Student: The target is a glutathione S-transferase from Isoptericola, possibly just one domain of it: MPTIWHLTDPDTWTQAQVRGVFSESTRGASIEQVGFLHGSYADQLALVTSFVYGDVTGPMVALGIDPVLLLARGLEVREEPGDPDDRTHFPHVHGGDLPLDVITKVIPVTVTDGVLGGWALSRGPGD

The starting nanobody is: EVQLVESGGGVVQPGGSLRLSCVASRITSRLYLMAWYRQTPGNQRDWLATINSADITKYADSVKGRFTVSRDNAKNTVYLQMNSLRPEDTALYYCRDFVYQYWGQGTLVTVSS

Here is the predicted structure of the unmutated complex.
């Protein structure tokens, strides 16, 4: 099962570590408000960055989520359409906020006007 | 919970113009990725236009040059300006939010003489 990646800002990740859970779905919308966490596979992260971080320039954090640990904690991964043409399916995490122990990778990245930098496409399934 | 409400539909003659609005209520953050679709009876919803968080727009070939999508973040509103309307543009028009994955209920546009 490939790693599920989630792009977030450093302050959100810092606050999650203080609280002991990760509760943001994207751009200040909570998992509770949205009903799921927006996730992506490694080769989708640049596309997601252009969709929802097009106005952003600055450091960000890519969180790597272990789908085996998600299932063990009672959360569910659903492959759902997330692009305008409904041709691309993204891993959405349903079932509530994420316990921090399902987040097994933390990679600093950069965004420059919605373009993801510091991200290697080879971080896919063998990552 | 996000609610999307389309408005501005109506009856217009061929060659006319309409501006549709999509108002997002109860959103505390910006509208980041939004799109317009239309649907005729018995058919799938067709994608028309997208606007992202940097105001970069994309259009389906069928509407390119005639339709323009725009955003007013202060009003939590996305617009679709439709010019040079044709009878085949008659449809129920929807907006869609990609953060919450909600659809509006639609606004009807009828292009007839």
């Amino acid at each position: 099962m490939p790693t599920i990646w989630h792009l977030t800002d450093p302050d959100t990740w810092t606050q999650a570590q203080v609280r002991g859970v990760f509760s943001e779905s994207t751009r200040g919308a909570s998992i509770e408000q949205v009903g799921f966490l927006h996730g992506s596979y490694a080769d989708q992260l640049a596309l997601v960055t252009s969709f929802v971080y097009g106005d952003v320039t600055g450091p960000m954090v890519a969180l790597g989520i272990d789908p085996v640990l998600l299932l063990a904690r009672g959360l569910e991964v659903r492959e759902e359409p997330g692009d305008p043409d409904d041709r691309t399916h993204f891993p959405h995490v349903h079932g509530g906020d994420l316990p921090l122990d399902v987040i097994t990778k933390v990679i600093p990245v950069t965004v420059t006007d919605g373009v993801l930098g510091g991200w290697a496409l080879s971080r896919g399934p063998g990552d | 919970e996000v609610q999307l409400v389309e408005s501005g539909g109506g009856v217009v003659q061929p060659g006319g113009s309409l501006r549709l609005s999509c108002v997002a209520s109860r959103i505390t953050s910006r509208l980041y990725l939004m799109a317009w679709y239309r649907q005729t009876p018995g058919n799938q919803r067709d994608w028309l236009a997208t606007i992202n968080s940097a105001d970069i727009t994309k259009y389906a070939d069928s509407v390119k040059g005639r339709f323009t999508v725009s955003r007013d973040n202060a009003k939590n509103t996305v617009y679709l300006q439709m010019n040079s309307l044709r009878p085949e543009d008659t449809a129920l028009y929807y907006c869609r939010d990609f953060v919450y994955q909600y659809w509006g209920q639609g606004t009807l546009v009828t292009v007839s003489s």

Tutor: Every structure and binding effect here is computed rather than measured.

Student: Numbering each chain sequentially, the first round swaps T50F in the nanobody's CDR2 and V99H in its CDR3. What happens?

Tutor: The pair is predicted to be severely damaging. Originally, Thr50 rests against the target's Pro84, while Val99 touches its Thr26 and forms a backbone hydrogen bond with its His38. The variant has no reliable pose. Both replacements are bulkier, so crowding is plausible at either site.

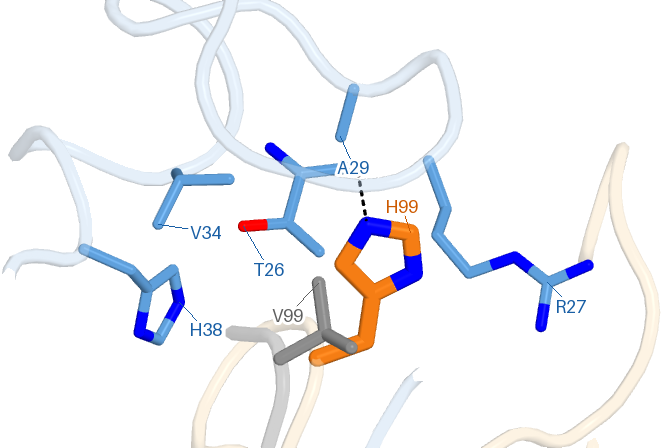
V99H beside target Thr26, Val34 and His38, with the old side chain gray, the new one orange and target residues blue. Throughout, dashed lines are the polar contacts of just the one model drawn; the description keeps to bonds found in a majority of the models.

Student: Back on the starting design, what about V99Y and Q101Y?

Tutor: This variant underperforms badly in silico. Gln101 normally lies against the target's Phe36, where a tyrosine might stack, but no dependable complex emerges. A ring at binder position 99 may be too large, though Tyr101 could also be responsible.

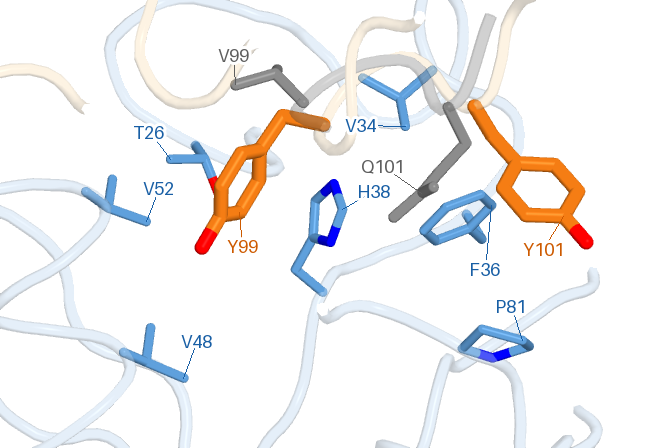
V99Y and Q101Y near target Thr26, Phe36 and His38.

Student: Next come D55G in CDR2 and V99T.

Tutor: Together they are predicted to be beneficial, and this design becomes the incumbent. Threonine, branched and sized like valine, keeps the contacts with target Thr26 and His38. Binder position 55 makes no lasting contact as aspartate or glycine. The gains appear in CDR1, where Thr28 hydrogen-bonds to target Gln33, and Ser29 settles against target Gly28 and bonds to its backbone. Neither swap can be credited alone.

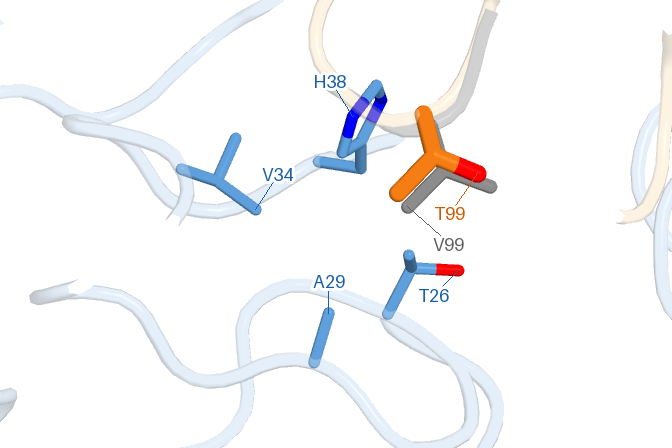
V99T with target Thr26, Ala29, Val34 and His38.

Student: How do R96M and Y100F fare in CDR3?

Tutor: They are predicted to bind worse than the incumbent. Methionine is uncharged and cannot keep Arg96's salt bridge to target Asp86. Phe100 covers target Ala29, Gln33 and Val34 just as tyrosine does, which makes the missing bridge the likelier cause. The binder's Trp47 gains contacts with Pro84 and Asp85, but its Tyr32 leaves Val52 and its Ser53 loses a hydrogen bond to the Gly54 backbone.

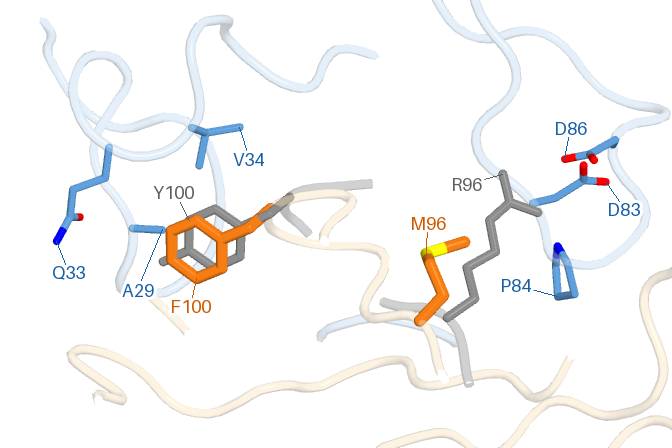
R96M and Y100F with target Asp86, Ala29, Gln33 and Val34.

Student: And Y100F paired with A54D in CDR2?

Tutor: That is predicted to destabilize the complex greatly. The binder's Ala54 sits against target Gly54, and the variant cannot be placed with confidence. Since Phe100 kept its contacts last round, I suspect the aspartate, which would bring negative charge near the target's Asp55.

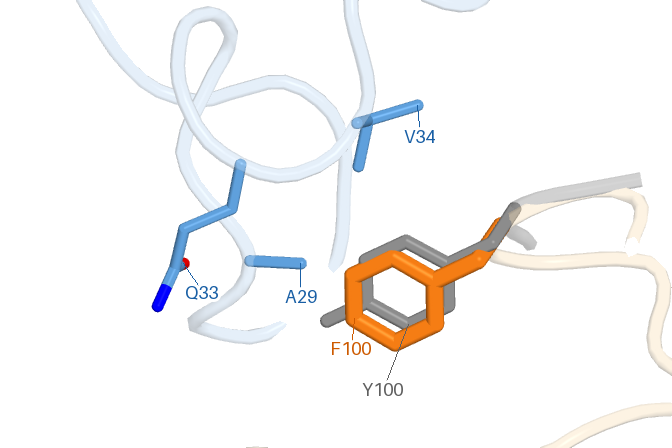
Y100F beside target Ala29, Gln33 and Val34.

Student: What do R96P and F98Y do?

Tutor: They are predicted to be highly deleterious, leaving no trustworthy pose. Proline removes the charge that pairs with target Asp86 and may distort the base of CDR3. Tyrosine adds a hydroxyl to Phe98, which lies along target Gly82, Asp83 and Pro84. Their effects cannot be separated.

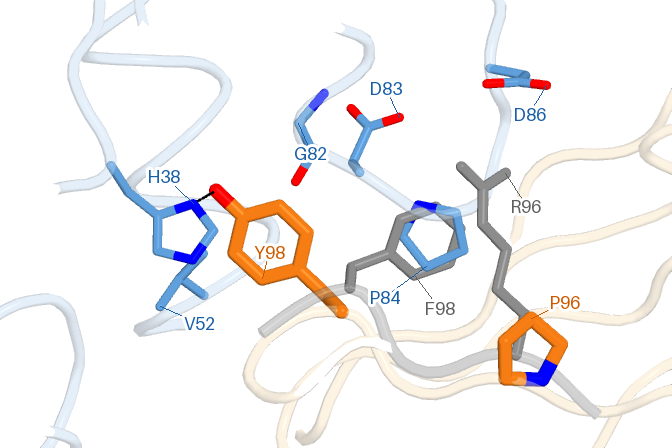
R96P and F98Y near target Gly82, Asp83, Pro84 and Asp86.

Student: Then S53D in CDR2 with Y100L?

Tutor: The variant is predicted to bind far worse, and its position is uncertain. Ser53 hydrogen-bonds to the backbone of target Gly54; aspartate cannot donate such a bond and may be repelled by the neighboring Asp55. Leucine also gives up Tyr100's flat ring over the target's Ala29, Gln33 and Val34.

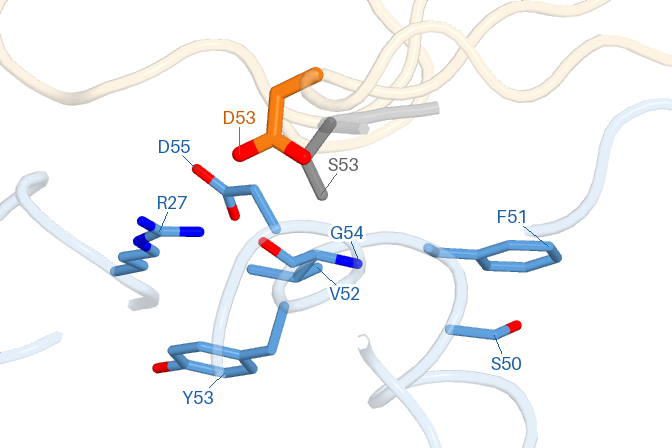
S53D near target Tyr53, Gly54 and Asp55, with the variant laid onto the earlier design's pose.

Student: How about F98E and Y100H?

Tutor: They underperform by a wide margin in silico, with no credible binding mode. Glutamate replaces a hydrophobic ring with negative charge beside target Asp83, and histidine offers Val34 a smaller, more polar partner. Either change could weaken the packing.

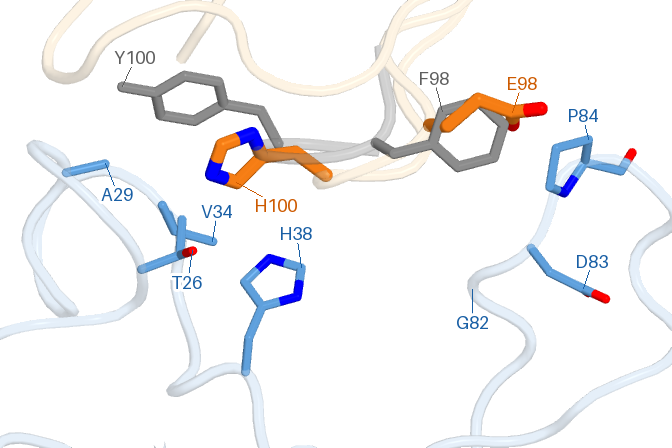
F98E and Y100H near target Val34, Gly82, Asp83 and Pro84, with the variant laid onto the earlier design's pose.

Student: What follows from F98M and T99H?

Tutor: The combination is predicted to be very damaging, and its pose is unresolved. Flexible methionine may replace Phe98 poorly along target Gly82 to Pro84. Every variant with a ring at binder position 99 has fared badly, suggesting limited room by Thr26 and His38, although each carries a second swap.

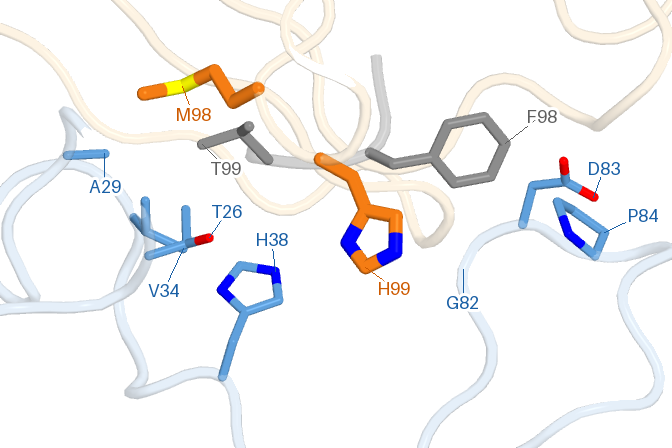
F98M and T99H near target Thr26, His38, Gly82 and Pro84.

Student: Now R30S in CDR1, together with Y100R.

Tutor: These are predicted to be deleterious. The binder's Arg30 forms a salt bridge with target Asp55, despite lying near the like-charged Arg27; serine makes no persistent contact. Arg100 only grazes the patch that tyrosine covers. Binder Thr28 and Ser29 also lose their hold on Gln33 and Gly28, and new contacts from binder Leu33, Trp47 and Ser53 apparently do not compensate.

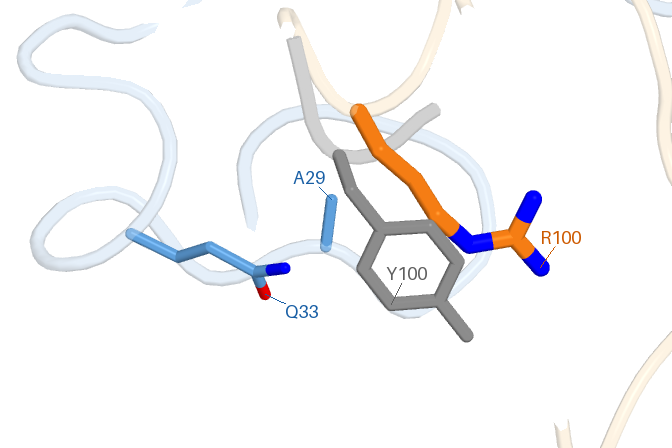
Y100R beside target Ala29 and Gln33, with the old binder laid onto the new pose.

Student: What about A54G and F98W?

Tutor: This design outperforms the incumbent in silico and replaces it. Where Phe98 lay along the Gly82 to Pro84 loop, Trp98 reaches target Thr26, His38 and the helical Val48, Phe51 and Val52. It also hydrogen-bonds to the Gly82 backbone. A broad hydrophobic ring with an NH donor suits such a site, so it probably contributes, though the glycine's share is unknown. That glycine only brushes target Gly54 and Asp55. Elsewhere, binder Leu33 gains Pro84, Trp47 gains Asp85 and Ser53 bonds to Asp55, while Tyr32 loses a hydrogen bond to Arg27.

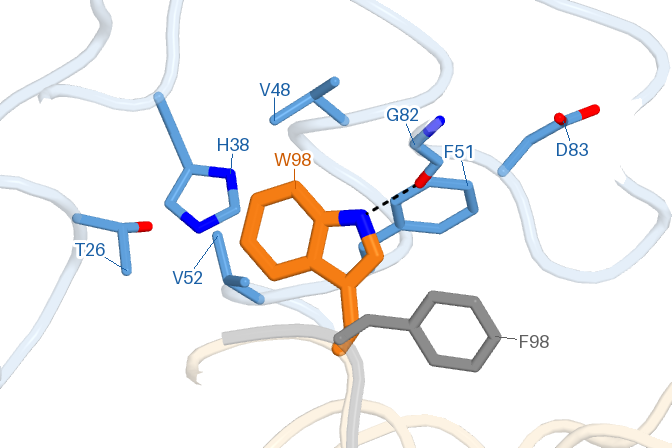
F98W among target Thr26, His38, Val48, Phe51, Val52 and Gly82.

Student: The next round swaps S29V and Y32S, both in CDR1.

Tutor: They are predicted to stabilize the complex substantially, giving a new incumbent. Both actually surrender contacts: Val29 loses serine's hold on target Gly28, and Ser32 merely skims Phe51 and Val52, whereas tyrosine pressed against Arg27 and Val52. However, binder Leu31 now leans on Arg27. Binder Ser53 trades its Asp55 bond for packing on Val52 and a backbone-to-backbone hydrogen bond with Phe51. Removing the bulky tyrosine may let these neighbors seat more closely, but neither swap is tested alone.

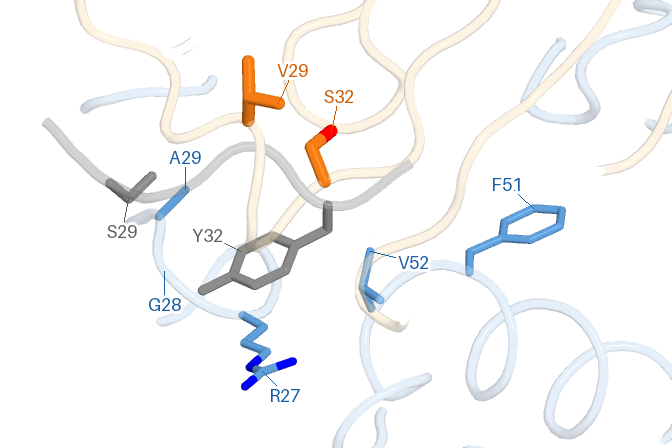
S29V and Y32S near target Arg27, Gly28, Phe51 and Val52.

Student: From there, what do L31I and S32D do?

Tutor: They are predicted to bind much worse. Ile31 loses leucine's contact with target Arg27, perhaps because it branches closer to the backbone. Asp32 scarcely reaches Arg27 or Val52 and forms no salt bridge. Binder Leu33 also leaves Pro84, and Ser53 loses its packing on Val52 and its bond to the Tyr53 backbone.

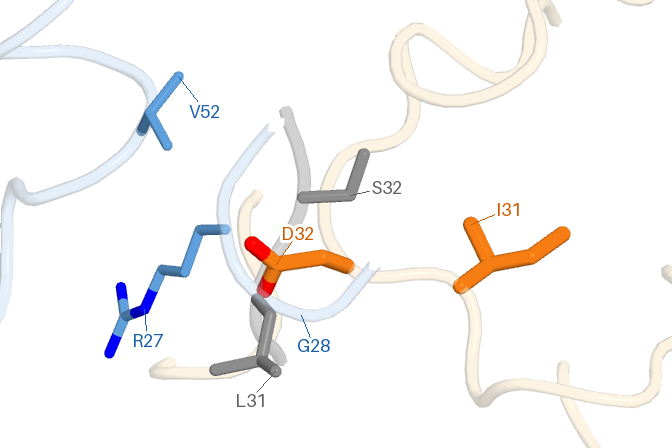
L31I and S32D near target Arg27, Gly28 and Val52.

Student: And R30S with S32D?

Tutor: The pair is predicted to be strongly destabilizing, and the binder shifts. Ser30 gives up the bridge to target Asp55 and just grazes Gly28, while Asp32 again makes only glancing contact. Binder Val29 picks up Gln33, and Trp47 and Thr50 meet Phe51. But Leu31 leaves Arg27, and the binder's Asn52 loses both Phe51 and its bond to the Ser50 backbone.

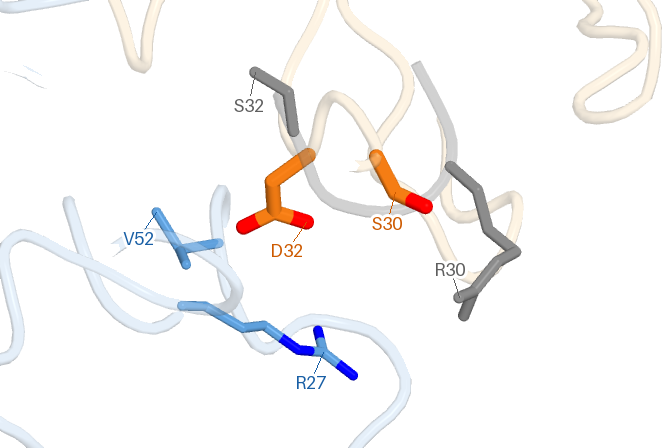
R30S and S32D near target Arg27 and Val52, with the old binder laid onto the new pose.

Student: What if R30S comes with V29I?

Tutor: That underperforms the incumbent in silico. Neither valine nor isoleucine at binder position 29 engages the target steadily, so losing Arg30's salt bridge is the likelier explanation. Binder Ser53 gains a hydrogen bond to Asp55, apparently an inadequate substitute.

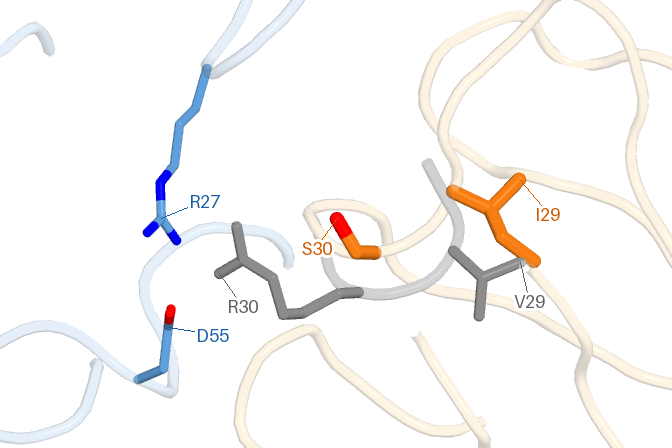
V29I and R30S with target Arg27 and Asp55.

Student: How do S32D and S53A fare?

Tutor: They are predicted to be severely deleterious. Ser53 hydrogen-bonds along the target backbone from Phe51 to Gly54 and packs against Val52; alanine, lacking the hydroxyl, holds none of this. Asp32 hardly meets Arg27, while binder Leu31 and Asn52 lose their packing on Arg27 and Phe51. Every Asp32 variant fares far worse, perhaps because a carboxylate sits poorly beside the hydrophobic Phe51 and Val52.

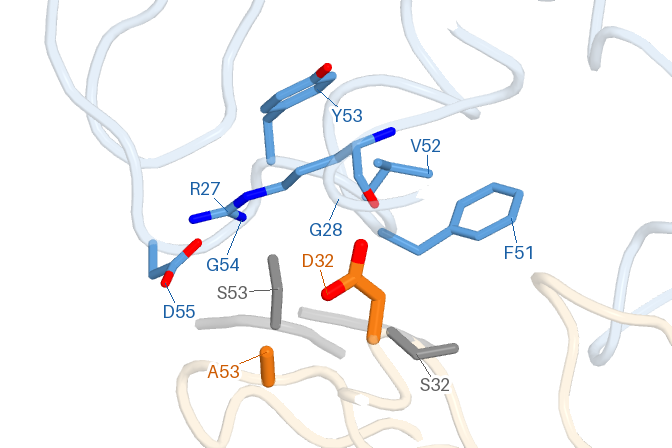
S32D and S53A near target Arg27 and Phe51 through Asp55.

Student: Which design is best overall?

Tutor: The one from round twelve, carrying S29V, Y32S, A54G, D55G, F98W and V99T. It is predicted to bind far better than the start, with a confidently modelled interface: EVQLVESGGGVVQPGGSLRLSCVASRITVRLSLMAWYRQTPGNQRDWLATINSGGITKYADSVKGRFTVSRDNAKNTVYLQMNSLRPEDTALYYCRDWTYQYWGQGTLVTVSS

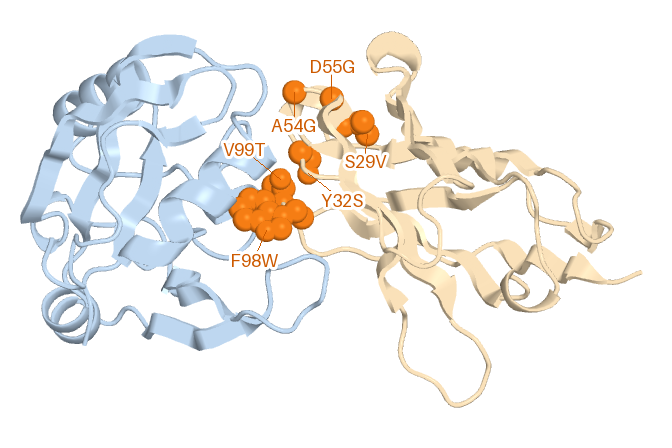
The final complex, with the target pale blue, the binder pale orange and side chains that differ from the start as orange spheres.

Student: So what does this target want from a binder?

Tutor: The predictions favor tryptophan at binder position 98, reaching the hydrophobic Val48, Phe51 and Val52 and bonding to Gly82. Beside it, they favor a compact threonine at 99 against Thr26 and His38, and tyrosine at 100 over Ala29, Gln33 and Val34. Arginines at 30 and 96 pair with the target's Asp55 and Asp86.

Binder Asn52 and Ser53 supply small polar groups for the target's backbone from Ser50 to Gly54. Leu31 covers Arg27, with a small, neutral residue favored at 32, and Leu33, Tyr37, Trp47 and Thr50 surround the target's Pro84.

The predictions disfavor rings at binder position 99, acidic residues at 32, 53, 54 or 98, and losing either arginine. Because the swaps all come in pairs, these single-position preferences remain inferences.